Engineer: The target is a bacterial BolA family transcriptional regulator.

Target sequence: MDRVKWIETTLRRALAPSHLAVEDESEKHAGHAGAAAGGGHFRVLIVSESFRGQAPVARHSAVYAALGTAMKSEIHALALRTLTQEEWERNPRGA

Starting minibinder sequence: GQIFYFTSEKDTLAKADEKVKKAHKKGYPNNDIELHLFRLSEKEYVLIISLPDGSRVYLYYRKQ

Modelled complex:
Amino acid sequence: MDRVKWIETTLRRALAPSHLAVEDESEKHAGHAGAAAGGGHFRVLIVSESFRGQAPVARHSAVYAALGTAMKSEIHALALRTLTQEEWERNPRGA
Amino acid sequence: GQIFYFTSEKDTLAKADEKVKKAHKKGYPNNDIELHLFRLSEKEYVLIISLPDGSRVYLYYRKQ
Repeated sequence: MDRVKWIETTLRRALAPSHLAVEDESEKHAGHAGAAAGGGHFRVLIVSESFRGQAPVARHSAVYAALGTAMKSEIHALALRTLTQEEWERNPRGA
Repeated sequence: GQIFYFTSEKDTLAKADEKVKKAHKKGYPNNDIELHLFRLSEKEYVLIISLPDGSRVYLYYRKQ
């Protein structure tokens, strides 16, 4: 199963991002509560104009909702950076 | 870091929004803020907010 490709396809369809990077970080999960569960850990940077007018927590919820039931099984931990195009252009990768 | 416990996702997200707004007032842009959702069990989660100063806010909650 290619979970990175599935996440990319799903988020492109749902949120029409101008920039999307998905990384499988399963071997980096140390520390808090997700480490023992053995599921997939993913990092997502998503730039979408669909986030305009939304607070970052609402953007996080929209990404979570788009991934649907995968969040109950294939995705154990999800690290998100959610940006509008303006935010991305102004401060790429934290400027 | 700060640690909070909630019995609902709604209250957890409201606290997270408050913390992100506070970070913005300190001059941290959205690009420097990362939200991590970890599923601890079938109904238990932790939402972690990572801030550019290296601090983290931990929001533990149980979904109904």

Analyst: Every structure and every effect on binding here is a computed prediction, not a measurement.

Engineer: What happens with L35P, in the binder's second strand?

Analyst: L35 rests against the target's H60 and shares a backbone hydrogen bond with its L80. The edit is predicted to be severely damaging, and the mutant cannot be placed on the target reliably. Proline has no amide hydrogen to donate and fits poorly in a strand, so it probably disrupts the backbone pairing between the two proteins.

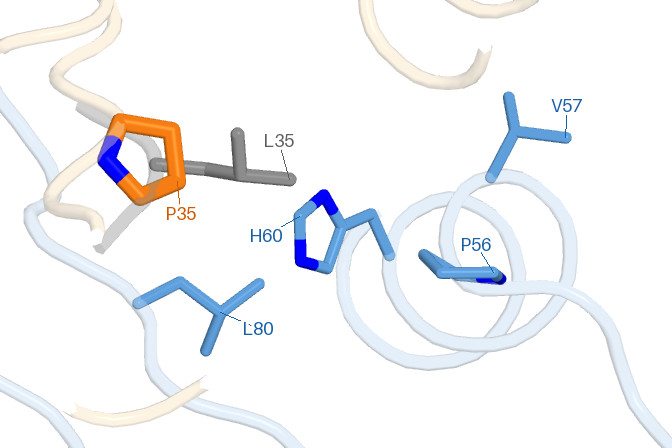
Binder edit L35P, with the old side chain in gray, the new one in orange, and target residues P56, V57, H60 and L80 in blue. These views use one predicted model apiece and draw its polar contacts as dashes; the text counts only contacts that most of the models share.

Engineer: And I33Q, in the loop just before that strand?

Analyst: I33 only grazes L80 and R81 on the target. Predicted affinity falls sharply with glutamine, and no dependable binding position emerges. Such faint contacts don't explain the loss. Perhaps the hydrophobic isoleucine helps shape the loop as it enters the strand.

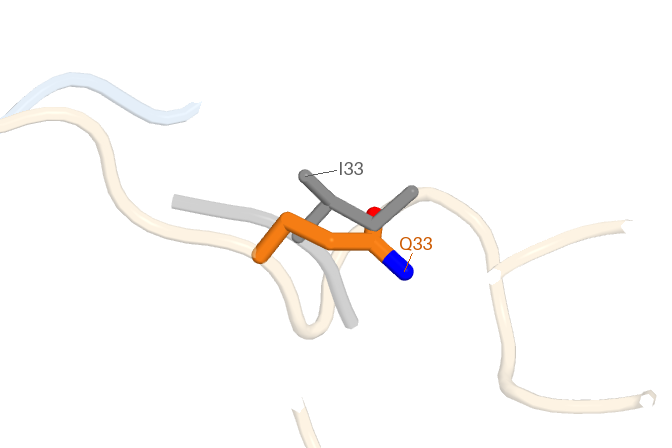
Binder edit I33Q, with no target residue near enough to be drawn.

Engineer: R39D reverses a charge further along the strand. How does it fare?

Analyst: R39 hydrogen-bonds to the target backbone at M71 and H76, and lies against K72 and H76. The edit is predicted to be tolerated, with no real gain, so the parent sequence stays as it is. Aspartate makes only glancing contact with target Y64, M71, K72 and H76, and binder E34 loses touch with target A79. Arginine's interactions apparently contribute less than their extent suggests.

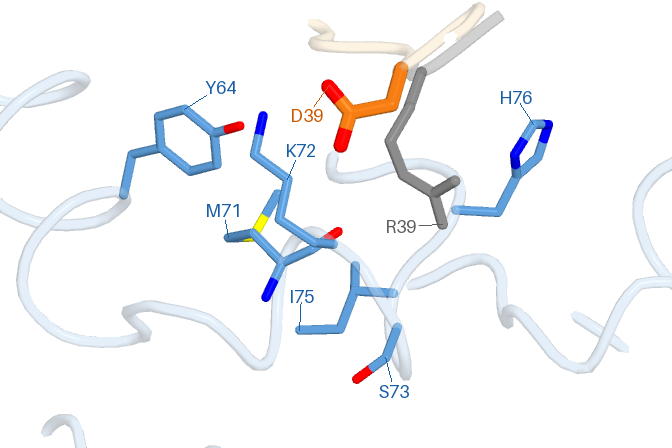
Binder edit R39D beside target residues Y64, M71, K72, S73, I75 and H76.

Engineer: What about N31F, back in the loop?

Analyst: N31 hydrogen-bonds to the target's R81 and the backbone of N91, and touches its L83, N91, R93 and G94. The modelled interaction gets stronger, and this mutant becomes the parent sequence. Phenylalanine gives up the side-chain hydrogen bonds, but keeps the backbone bond to R81 and the same neighbors while adding target W88. A nonpolar side chain likely suits the patch around L83.

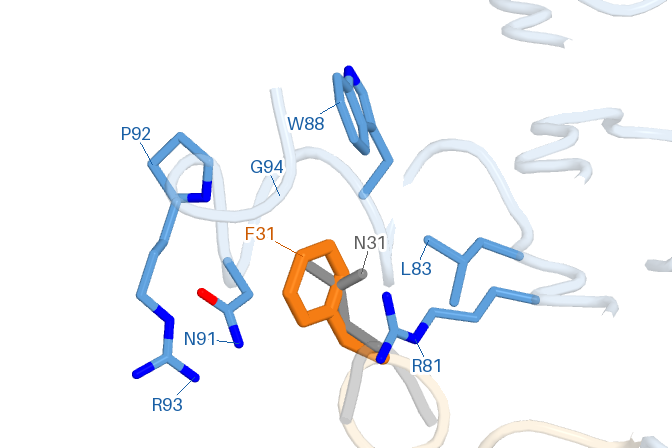
Binder edit N31F among target residues including R81, L83, W88, N91 and R93.

Engineer: E34D shortens an acidic side chain in the strand. What does that do?

Analyst: E34 forms a salt bridge with target R43 and lies along A79 and R81. The predicted effect is strongly negative. Aspartate retains the salt bridge but loses the other contacts, which suggests that charge is not enough without glutamate's reach.

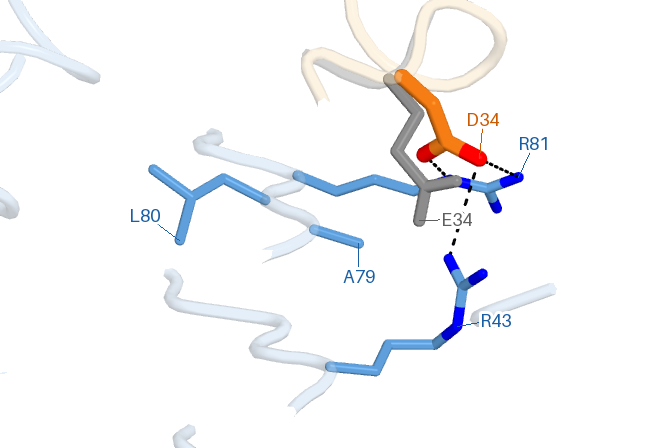
Binder edit E34D facing target residues R43, A79, L80 and R81.

Engineer: How does F31V compare with the parent sequence?

Analyst: F31 sits among the target's L83, W88, N91, R93 and G94, with its backbone bonded to R81. Predicted affinity is about the same, and phenylalanine stays. Valine touches only L83, N91 and R93, so a smaller hydrophobic group seems sufficient, and reaching W88 is probably not essential.

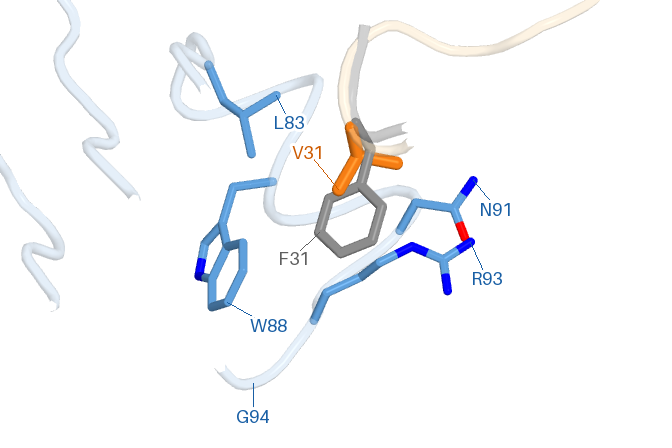
Binder edit F31V with target residues L83, W88, N91, R93 and G94.

Engineer: And F38I, in the second strand?

Analyst: F38 leans on H41 and A77 of the target. The edit is expected to enhance affinity, so it joins N31F in the parent sequence. Isoleucine keeps A77 and trades H41 for H76, while binder R39 gains a hydrogen bond to the backbone of target I75. Side chains that branch next to the backbone favor strand geometry, which may help seat this end of the strand.

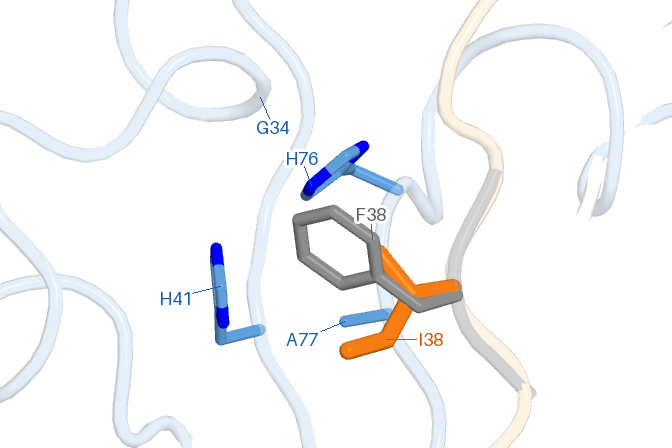
Binder edit F38I near target residues G34, H41, H76 and A77.

Engineer: D17G removes a side chain from the binder's helix. What follows?

Analyst: D17 touches the target's V57. The modelled interaction is essentially unchanged, and the edit is not carried forward. Glycine hardly reaches V57, and binder R39 shifts a hydrogen bond from the backbone of target I75 to that of S73. The aspartate contact seems to add little.

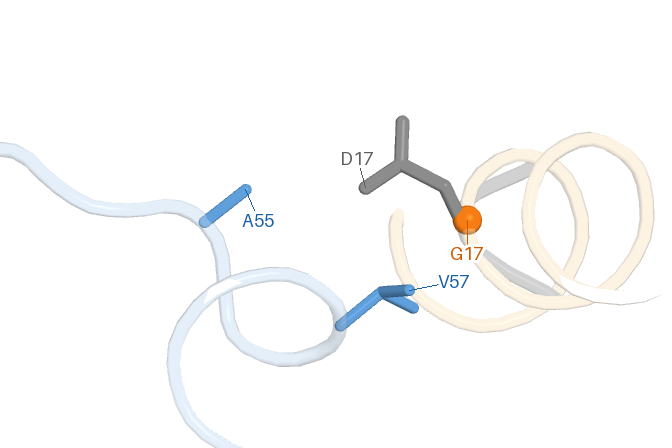
Binder edit D17G opposite target residues A55 and V57.

Engineer: What does E34N do?

Analyst: In the current parent sequence, E34 forms salt bridges with both R43 and R81 of the target and lies against A79 and R81. Predicted affinity falls steeply. Asparagine is left with just a hydrogen bond to R81. Elsewhere, binder N30 and L37 gain contacts with target P56 and H60, respectively, and binder R39 bonds to the target backbone at K72 instead of I75, without making up the loss. Both shorter replacements fare badly, so length probably matters here, and charge may too.

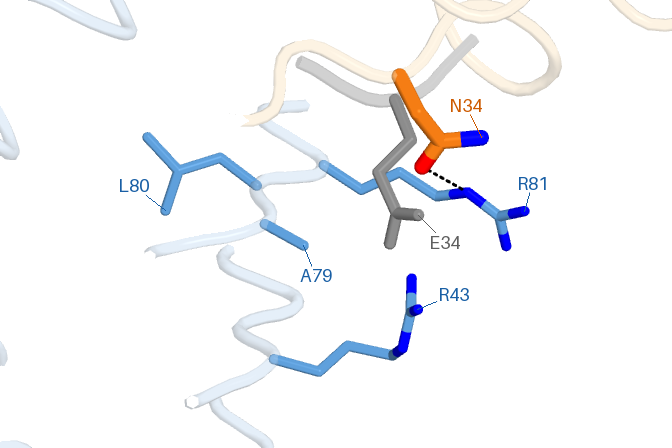
Binder edit E34N with target residues R43, A79, L80 and R81.

Engineer: Returning to the helix, how about V20F?

Analyst: V20 sits against target P56. This edit is expected to reduce affinity greatly. Phenylalanine touches both P56 and V57, while binder I38 loses target H76 and binder R39 gains a hydrogen bond to the backbone of target K72. The ring may be too large for the gap, nudging the whole binder out of its fit.

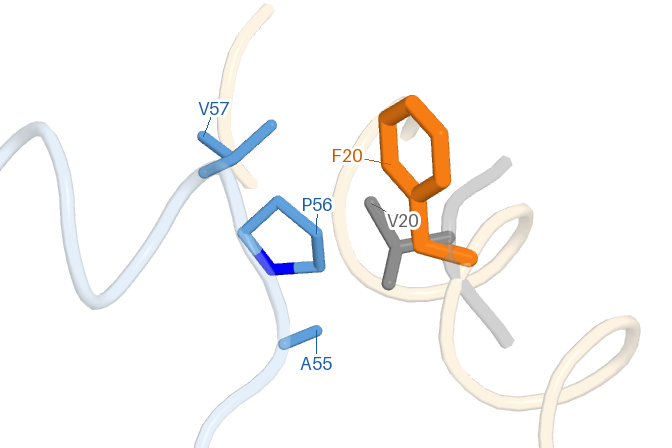
Binder edit V20F near target residues A55, P56 and V57, with the old binder laid onto the new pose.

Engineer: And D17Y?

Analyst: The aspartate being replaced rests on target V57. The modelled interaction gets much weaker, and the mutant's placement is too uncertain to assign contacts. Since glycine is tolerated here, the likely trouble is tyrosine's bulk rather than the missing charge.

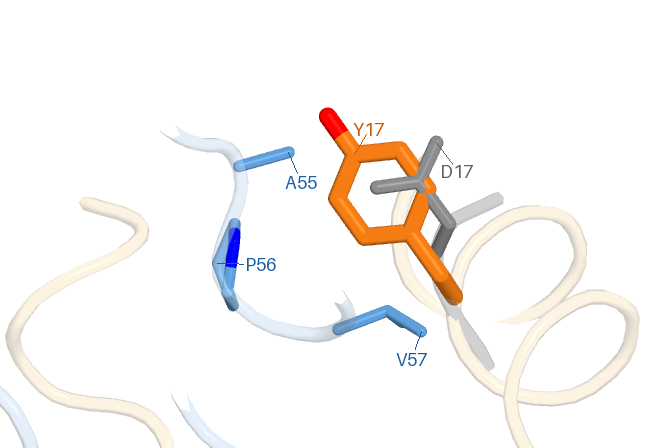
Binder edit D17Y beside target residues A55, P56 and V57.

Engineer: H24Y swaps one ring for another further along the helix. What is the result?

Analyst: H24 brushes the target's P56 in the parent sequence. The edit is predicted to be highly damaging. Tyrosine finds no consistent contact with the target, and binder I38 loses its contact with target H76. The larger ring may be hard to accommodate, but these small contact changes don't account for so large an effect.

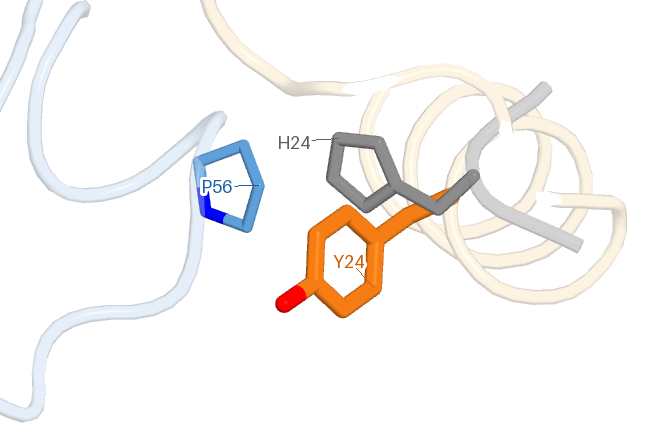
Binder edit H24Y with target residue P56.

Engineer: How does I33Q behave now that the parent sequence carries F31 and I38?

Analyst: I33 still only skims target L80 and R81. The predicted effect is again strongly negative, with no trustworthy arrangement of the complex. Seeing this in both backgrounds supports the inference that isoleucine has a structural role within the binder.

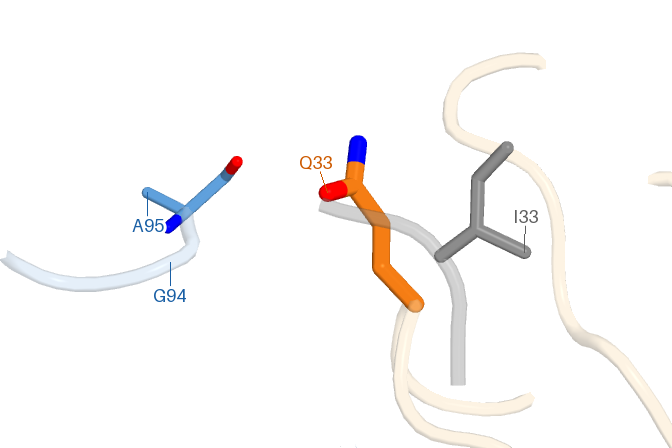
Binder edit I33Q with target residues G94 and A95.

Engineer: What about D17W?

Analyst: D17's partner is still target V57. With tryptophan, predicted affinity falls far below that of the parent sequence, and where the binder sits is unclear. Alongside the tyrosine and glycine mutants, this suggests that the position can spare its side chain but has no room for a large aromatic one.

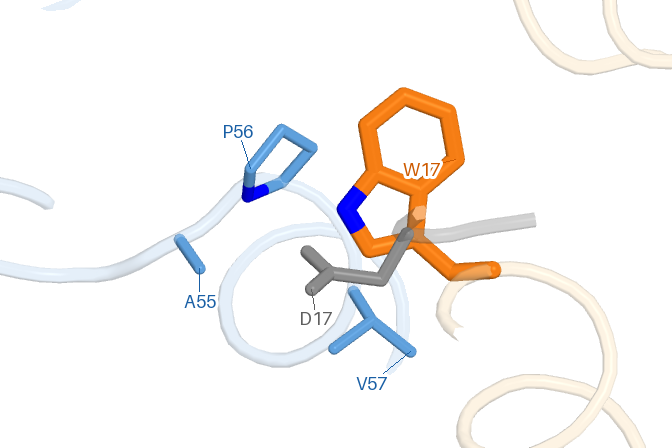
Binder edit D17W opposite target residues A55, P56 and V57.

Engineer: L35I moves the branch point of a strand side chain. Does it matter?

Analyst: L35 contacts the target's H60 and pairs with the backbone of L80. The predicted effect is neutral, so leucine stays. Isoleucine preserves both interactions, presumably because it is similarly hydrophobic and, unlike proline, leaves the backbone able to pair.

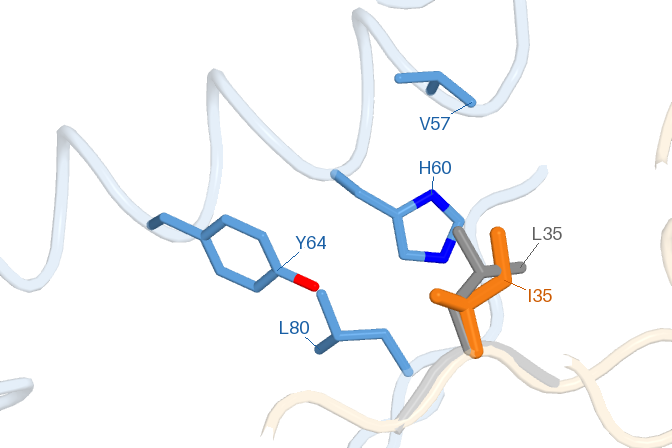
Binder edit L35I among target residues V57, H60, Y64 and L80.

Engineer: And H36T, one position along?

Analyst: H36 lies against target A79. The edit is predicted to be advantageous, and it enters the parent sequence. Threonine touches the same alanine, and binder R39 loses its hydrogen bond to the backbone of target I75, so the contacts offer no clear reason for the gain. Threonine's preference for strands may steady the segment that pairs with the target.

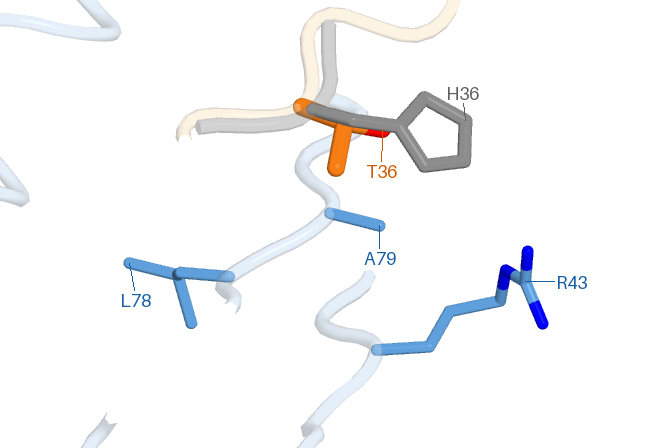
Binder edit H36T near target residues R43, L78 and A79.

Engineer: Which design comes out best overall?

Analyst: The mutant combining N31F, F38I and H36T. Its modelled interaction is far stronger than the starting design's, and its interface is predicted with confidence.

Its sequence: GQIFYFTSEKDTLAKADEKVKKAHKKGYPNFDIELTLIRLSEKEYVLIISLPDGSRVYLYYRKQ

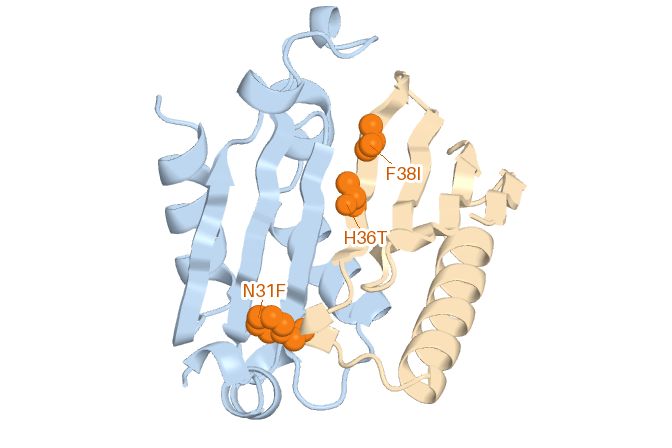
The whole final complex, with the target in pale blue, the binder in pale orange, and the side chains changed by N31F, H36T and F38I as orange spheres.

Engineer: So what does this target want from a binder?

Analyst: The predictions favor a binder strand whose backbone at positions 35, 37 and 39 pairs with target L80, L78 and H76. Leucine or isoleucine suits binder position 35, against target H60, and binder L37 meets target Y64, though no mutant tests it. Threonine at 36 and isoleucine at 38 are preferred, possibly for their strand-forming tendency, while 39 accepts a charge reversal. Position 34 calls for glutamate, which reaches target R43 and R81 while covering A79.

In the binder's loop, the predictions favor a hydrophobic residue at 31, phenylalanine or valine, beside target L83, and keeping isoleucine at 33. The binder's helix lies over target P56 and V57, and does best without added bulk. The edits to avoid are large aromatic replacements at binder positions 17, 20 and 24, glutamine at 33, shorter side chains at 34, and proline at 35.